Substitutions in an antibody Fv against an HPr family phosphocarrier protein

The target was an HPr family phosphocarrier protein from Dorea: MIKMNVKFETPEQLVEFSRMCQKVEADTLIEDTAHKLIIDGKSVMGMMTVTLNQKMIFVVDVSDAEEVVHTFEKFRTEEAVQKQNLG

The starting Fv, with its heavy chain (HC) and light chain (LC) each numbered sequentially, was: VH: EVQLVQSGAEVKKPGASVKVSCKASGYTFTDYVMHWVRQAPGQGLEWIGGIIPINGRTYYRRKFQGRVTMTADTSTSTVYMELSSLRSEDTAVYYCARQLTKVTDSGLGLAYWGQGTLVTVSS VL: DVQVTQSPSSLSASVGDRVTITCRSSQSLSDSYGPYFLSWYLHKPGKAPQLLIYDTSKRASGVPDRFSGSGSGTDFTLTISSLQPEDFATYYCLQLNPLTSTFGQGTKVEIK

The two are predicted to dock like this:
Amino acid sequence: MIKMNVKFETPEQLVEFSRMCQKVEADTLIEDTAHKLIIDGKSVMGMMTVTLNQKMIFVVDVSDAEEVVHTFEKFRTEEAVQKQNLG
Amino acid sequence: EVQLVQSGAEVKKPGASVKVSCKASGYTFTDYVMHWVRQAPGQGLEWIGGIIPINGRTYYRRKFQGRVTMTADTSTSTVYMELSSLRSEDTAVYYCARQLTKVTDSGLGLAYWGQGTLVTVSS
Amino acid sequence: DVQVTQSPSSLSASVGDRVTITCRSSQSLSDSYGPYFLSWYLHKPGKAPQLLIYDTSKRASGVPDRFSGSGSGTDFTLTISSLQPEDFATYYCLQLNPLTSTFGQGTKVEIK
Repeated sequence: MIKMNVKFETPEQLVEFSRMCQKVEADTLIEDTAHKLIIDGKSVMGMMTVTLNQKMIFVVDVSDAEEVVHTFEKFRTEEAVQKQNLG
Repeated sequence: EVQLVQSGAEVKKPGASVKVSCKASGYTFTDYVMHWVRQAPGQGLEWIGGIIPINGRTYYRRKFQGRVTMTADTSTSTVYMELSSLRSEDTAVYYCARQLTKVTDSGLGLAYWGQGTLVTVSS
Repeated sequence: DVQVTQSPSSLSASVGDRVTITCRSSQSLSDSYGPYFLSWYLHKPGKAPQLLIYDTSKRASGVPDRFSGSGSGTDFTLTISSLQPEDFATYYCLQLNPLTSTFGQGTKVEIK
């Protein structure tokens, strides 16, 4: 399972992000820690509820981390990506 | 069963405003986006915008930005669309339409439609 | 702005005919599974529109098997494999995107 910090500056980025999530077979989630919400990245209308210009946590349940991190790099904030053990 | 019941026909003069209501029943109102679509006489369908009732967020076609306001009243399960600065070309049948899937789900389409509200703008 | 253009604007057909209607968007993404949430509607005078196809190719509940949708990129089609008397109507495609949603101009299917 991979977590990376992301931020969205425009509604267009929310739509683009959701389209990219729909190409990933694994679950793709956005965690809004400020509002304690979990949003399905594949839901374009769910993504439209995301607060702009606020750090969110992108969570992907996949073993092939490097490809996912590279694909979604354009949304990444400057903070380091963390890989979490689901233990 | 899902039902969308709209307010009755309206006759307005140019420059006035109109507010059309759409009362929803048969489902969890806040789970689904409500869209508005119109059809002017002799014309095709035209999407106006939509509202997400859970947080009131709206998105409007650019053509209507500044003239349209959509609101939702969760206590009555009713969505409103207000169009201001009316012109004769705003004469149309106005429909509310519920999105097929929940706001949290993928899969989009306008599955359930109100009966339509005729708004006539004449001088 | 995304424009969608239907072809043809009208057609005449007989019961049992295979009918194909196309919808073309003015903007294309670079891949075949693009961002467009394209749906198809049937509309008869005095009635609300009826959803036929959503997400390019999925039939809505209760829609007969004779209706199918396909497409990618900028080009999308609705096919009616064997036209029935109740299918004479105007058909619309909708590119549904929360920021730029647009209907096609419509295709009127008339009895020959």

All structures and outcomes described here were computed, and none was measured.

The first candidate, bearing HC T104S, L108G and L110F, was predicted to stick to the target worse than the starting Fv. Neither molecule could be placed reliably on the target, so contacts could not explain the effect of these CDR-H3 changes. The starting Fv remained the template, the best design so far and the basis for further substitutions.

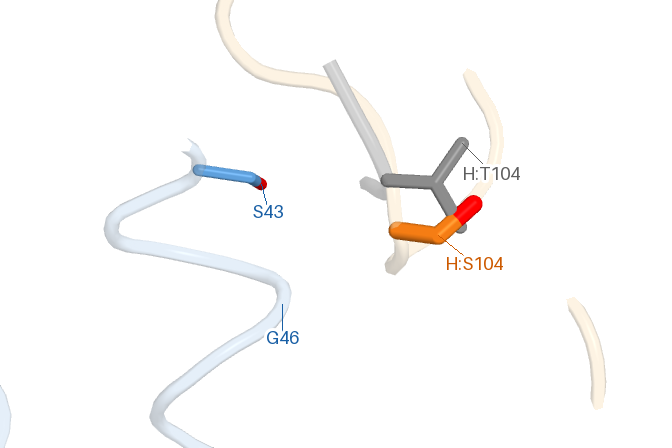
HC T104S near target S43 and G46, with the old side chain in gray, the new one in orange and target residues in blue. Throughout, dashed lines are the polar contacts of just the one model drawn; the discussion ignores those that don't recur across predictions.

With LC L99R, the modelled hold on the target loosened. A hydrophobic CDR-L3 side chain had become a charged one, but the binding geometry was too uncertain to show why this mattered.

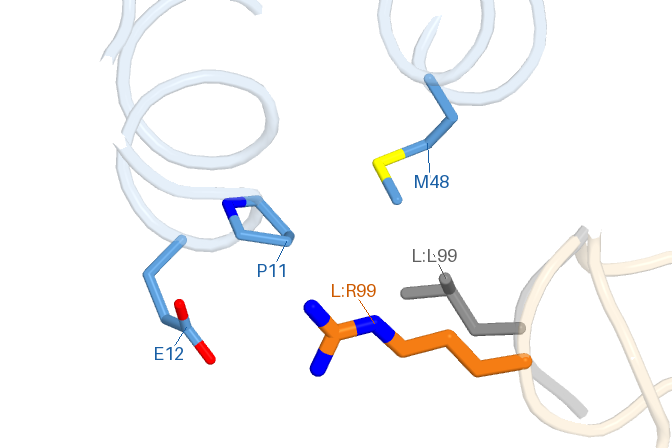
LC L99R with target P11, E12 and M48.

The candidate with HC L108F was predicted to outbind the template by a wide margin, and it became the new template. The Fv now settled into a defined position, yet F108 in CDR-H3 made no consistent contact with the target. The ring may have acted indirectly, perhaps by steadying its loop.

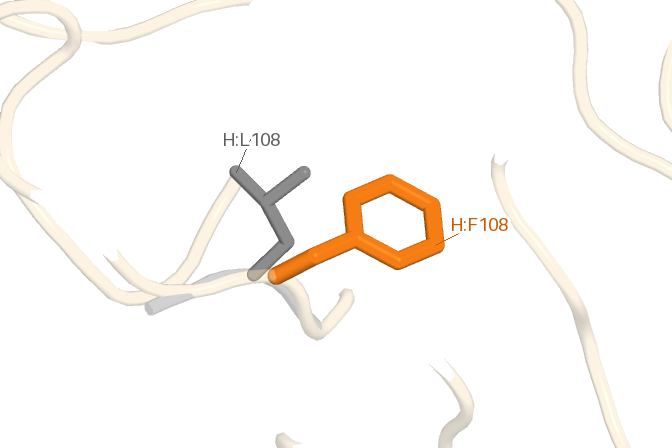
HC L108F, with no target residue near enough to be drawn.

Under LC L29E, S32N and P98Y, computed binding was far worse. In the template, LC P98 in CDR-L3 lay against target V15 and R19, while in CDR-L1 S32 grazed target Q22 and L29 had no regular partner. The candidate lost its defined position. Removing a rigid proline or adding a charge could have disturbed either loop, but the effects were inseparable.

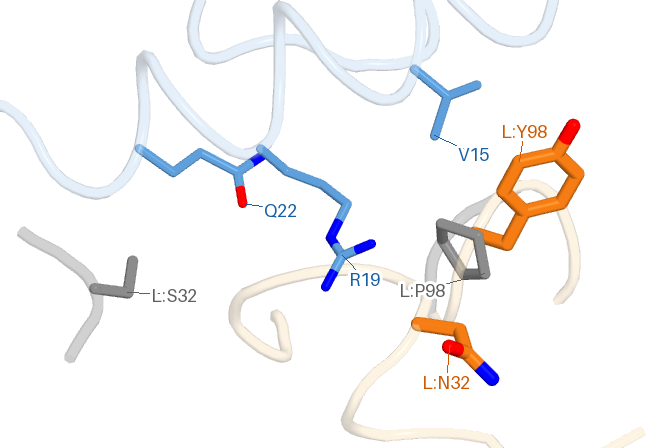
LC P98Y and S32N with target V15, R19 and Q22.

Predicted engagement by the candidate with HC I52F, LC L96I and LC L99Y waned sharply. LC L99 had rested on a hydrophobic patch formed by target V44, M45 and M48. HC I52 had brushed target M45, M48 and T49, and LC L96 had brushed M45. No dependable complex remained, possibly because the aromatic rings crowded this patch.

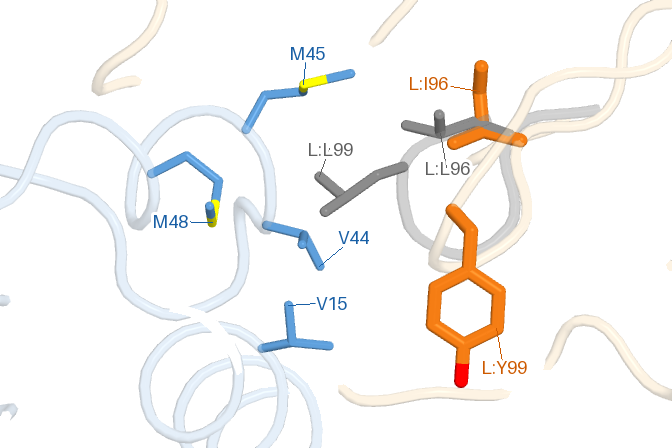
LC L99Y and L96I with target V15, V44, M45 and M48.

The Fv bearing LC D31L, Y33E and L99F was expected to stick far worse than the template. LC D31 had formed a salt bridge with target K23, which leucine cannot do. LC Y33 had lain along target K23, V24 and E25, with a main-chain hydrogen bond to Q22, and a glutamate there may have been repelled by E25. LC 99 again carried a ring where leucine had met the hydrophobic patch. The candidate could not be positioned well enough to rank these explanations.

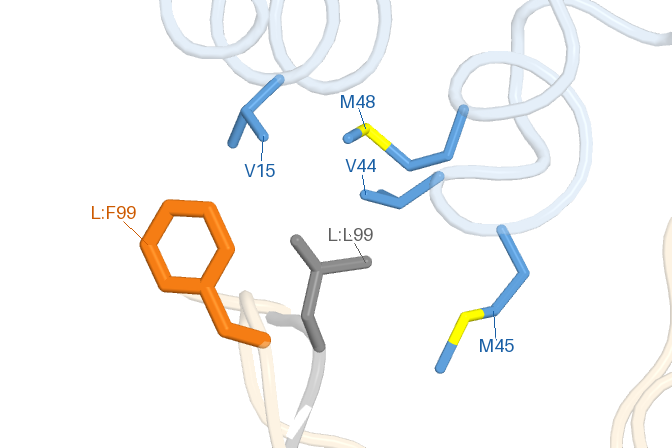
LC L99F with target V15, V44, M45 and M48.

With HC R57N, HC V103T and LC P35I, the predicted hold loosened greatly, leaving no clear binding mode. HC R57 in CDR-H2 had leaned on target M48 and hydrogen-bonded to its backbone. HC V103 had covered target M45 and T49 while its main chain bonded to S43 and G46. Asparagine was perhaps too short and threonine too polar, although LC P35, which made no stable contact, could also have mattered for loop shape.

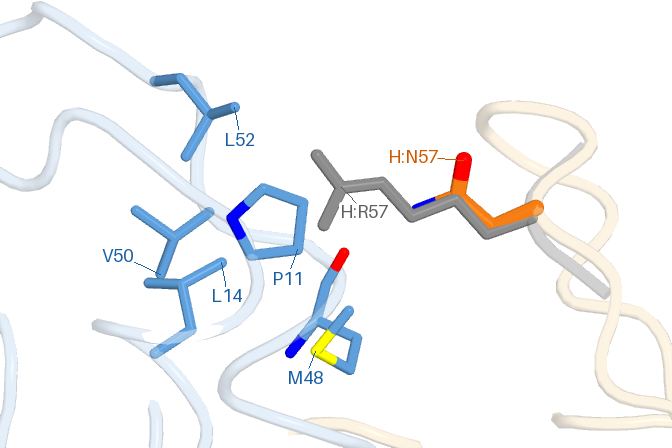
HC R57N with target M48, V50 and L52.

The candidate with LC S32G roughly matched the template in predicted binding and was not kept. Glycine skimmed target Q22 as serine had, suggesting that the hydroxyl contributed little. Elsewhere, the packing of HC R57 against target M48 and the bond from HC V103 to target S43 disappeared without evident cost.

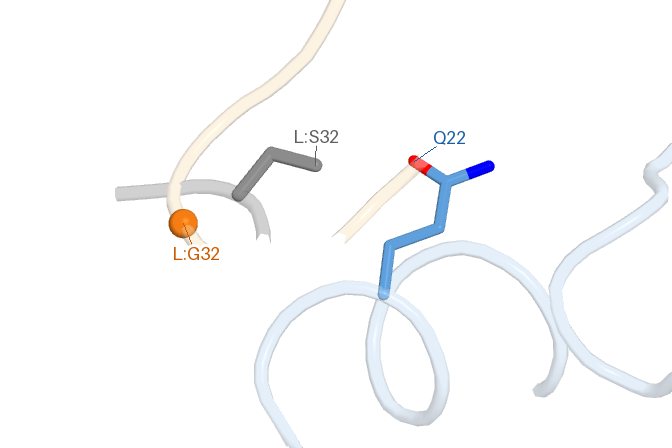
LC S32G beside target Q22.

Under LC L29D, D31F and L99N, modelled binding was far worse, and the placement of the Fv became uncertain. LC F31 could not pair ionically with target K23, and the polar LC N99 seemed a poor match for target V44, M45 and M48. An acid at LC 29, a position without lasting target contacts, may also have unsettled CDR-L1.

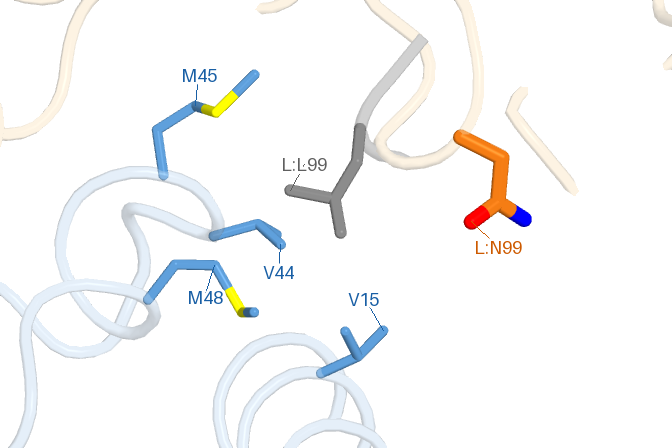
LC L99N with target V15, V44, M45 and M48.

Computed engagement by the LC D31S, Y33K and N97Q candidate waned. LC S31 only grazed target K23, the former salt-bridge partner, and LC Q97 lost the hydrogen bond to target R19. LC K33 exchanged the broad contacts of tyrosine for a salt bridge with target E25. This bridge and new contacts from HC S106 to target D40 and K42 apparently did not repay the losses.

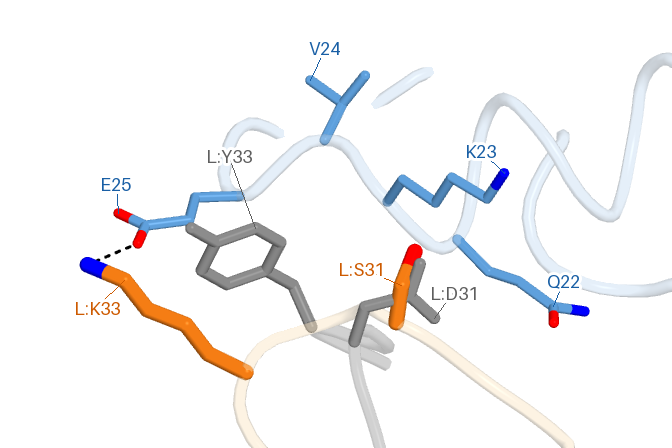
LC Y33K and D31S with target Q22, K23, V24 and E25.

The Fv bearing HC N55T, HC T104F and LC L96Y was predicted to stick much less well than the template. HC N55 had hydrogen-bonded to the backbone of target M48, and HC T104 had sat against target I39 while pairing main chains with D40. Large rings at HC 104 and at LC 96, beside target M45, may not have fitted, but no trustworthy complex emerged to confirm this.

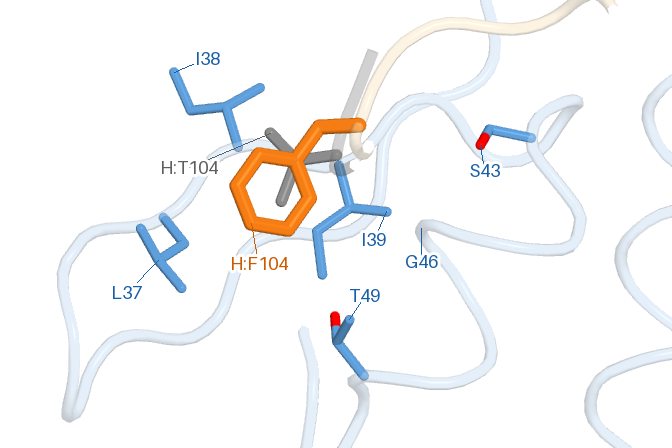
HC T104F with target L37, I38, I39, S43, G46 and T49.

With HC I52F, HC P53L and LC S32D, the computed hold loosened severely and the binding mode was lost. The original residues had touched the target lightly at most, so lost contacts explained little. A bulkier HC 52 near target M45, M48 and T49, or removal of the adjacent proline, may have distorted CDR-H2.

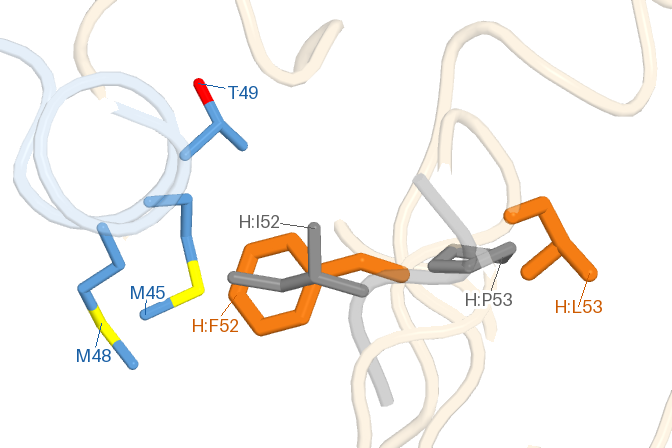
HC I52F and P53L with target M45, M48 and T49.

The candidate with HC D105K, LC S32G and LC Y36F outbound the template in the predictions, and all three substitutions were carried forward. Whereas LC Y36 had made no persistent contact, F36 nestled among target V15, S18, R19 and V44. Losing the hydroxyl plausibly let the ring settle on this partly nonpolar surface, although that change was never tested alone. HC K105 retained the main-chain bond to target S43, LC G32 drew away from target Q22, and HC R57 stopped packing against target M48.

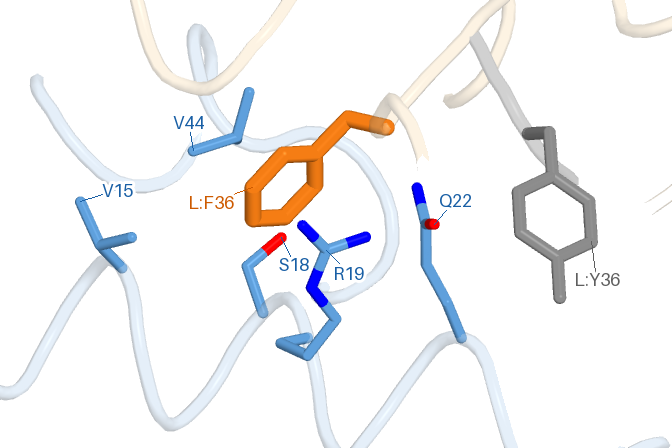
LC Y36F with target V15, S18, R19, Q22 and V44.

Under HC K105D, LC F36I and LC P98Y, predicted binding was worse than that of the new template. LC I36 kept none of the ring's contacts. LC Y98 packed against and hydrogen-bonded to target R19, where proline had met V15, but LC N97 lost its own bond to R19. HC D105 still bonded to target S43, while HC S106 released target D40. The lost aromatic packing was a plausible contributor.

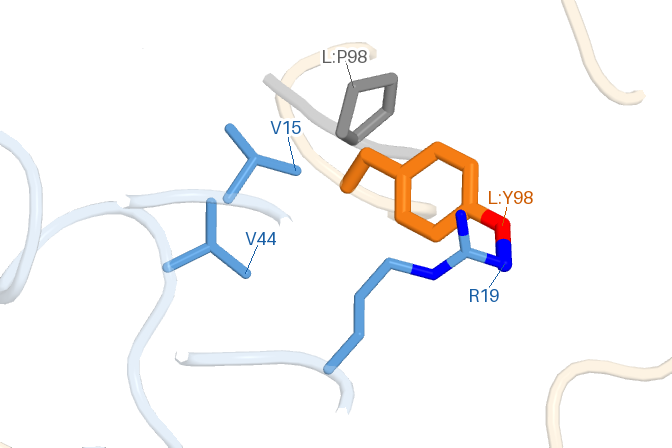
LC P98Y with target V15, R19 and V44.

Modelled engagement by the HC T104S, K105D and S106G candidate fell steeply. HC S104 preserved the main-chain pairing with target D40 but, lacking threonine's methyl group, no longer rested on I39. The backbone bonds from HC 105 to target S43 and from HC 106 to target D40 also vanished, perhaps because glycine made the loop more flexible. New packing by HC I52 and R57 around target M48 did not compensate.

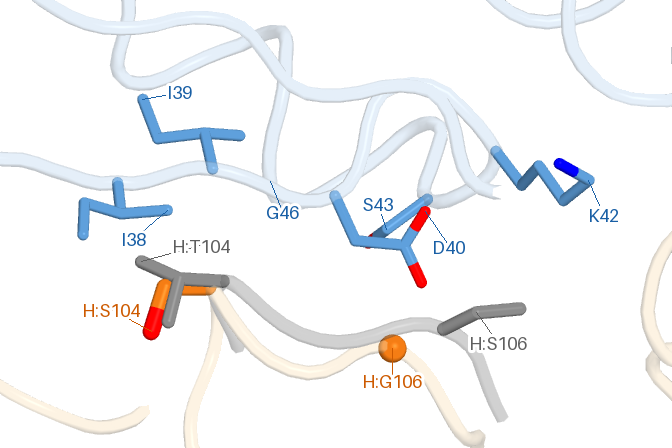
HC T104S and S106G with target I39, D40, K42 and S43.

The Fv bearing HC S106K, LC F37D and LC T56V was predicted to stick better than the template and replaced it. HC K106 gave up the backbone bond to target D40 and lay against K42, presumably through its hydrocarbon stem, since both lysines are positive. LC D37 lost the faint contacts of phenylalanine with target Q22 and K42, and LC 56 in CDR-L2 stayed out of steady contact. LC L96 gained packing on target V44, while LC N97 lost its bond to target R19. No single substitution could be credited.

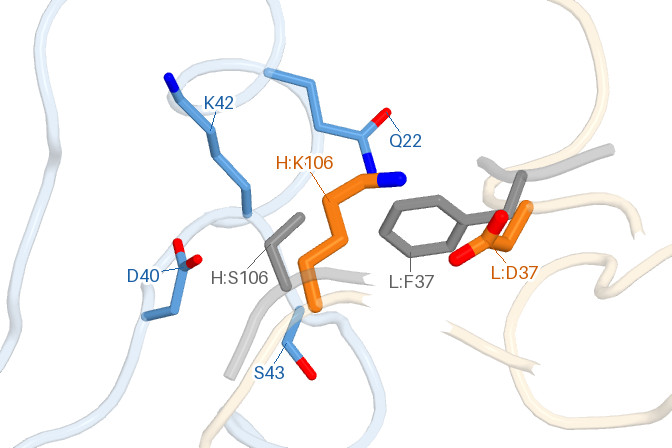
HC S106K and LC F37D with target Q22, D40, K42 and S43.

This candidate was the best overall, with a confidently modelled interface and far better predicted binding than the starting Fv. It carried HC D105K, S106K and L108F with LC S32G, Y36F, F37D and T56V: VH: EVQLVQSGAEVKKPGASVKVSCKASGYTFTDYVMHWVRQAPGQGLEWIGGIIPINGRTYYRRKFQGRVTMTADTSTSTVYMELSSLRSEDTAVYYCARQLTKVTKKGFGLAYWGQGTLVTVSS VL: DVQVTQSPSSLSASVGDRVTITCRSSQSLSDGYGPFDLSWYLHKPGKAPQLLIYDVSKRASGVPDRFSGSGSGTDFTLTISSLQPEDFATYYCLQLNPLTSTFGQGTKVEIK

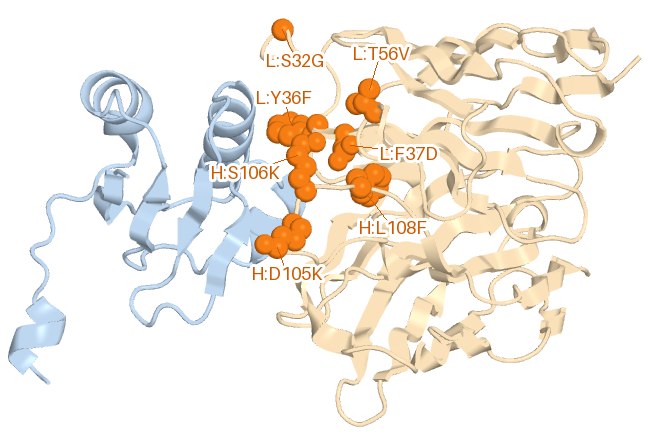
The final complex, with the target in pale blue, the Fv in pale orange and side chains that differ from the start as orange spheres.

The predictions favored moderately sized nonpolar side chains against the target helix bearing V44, M45, M48 and T49. In the final model, HC V103, LC L96 and LC L99 supplied these, joined by the ring of HC Y59, while the polar HC N55 and R57 bonded to the backbone of target M48. The main chain of HC 103 to 105 bonded to target D40, S43 and G46. The preferred CDR-H3 had threonine at 104 against target I39, lysines at 105 and 106, and phenylalanine at 108, the only substitution to improve predicted binding on its own.

Along the target helix from V15 to K23, the predictions favored phenylalanine at LC 36, proline at LC 98, tyrosine at LC 33 and an acid at LC 31, whose final salt-bridge partner was target R19 instead of K23. They disfavored candidates that replaced LC L99 with a charged, polar or aromatic residue, removed the LC 31 acid, added bulk at HC 52 or 104, or trimmed CDR-H3 side chains to serine and glycine. Most of these preferences rested on substitutions made together, so they applied more firmly to the combinations than to any one residue.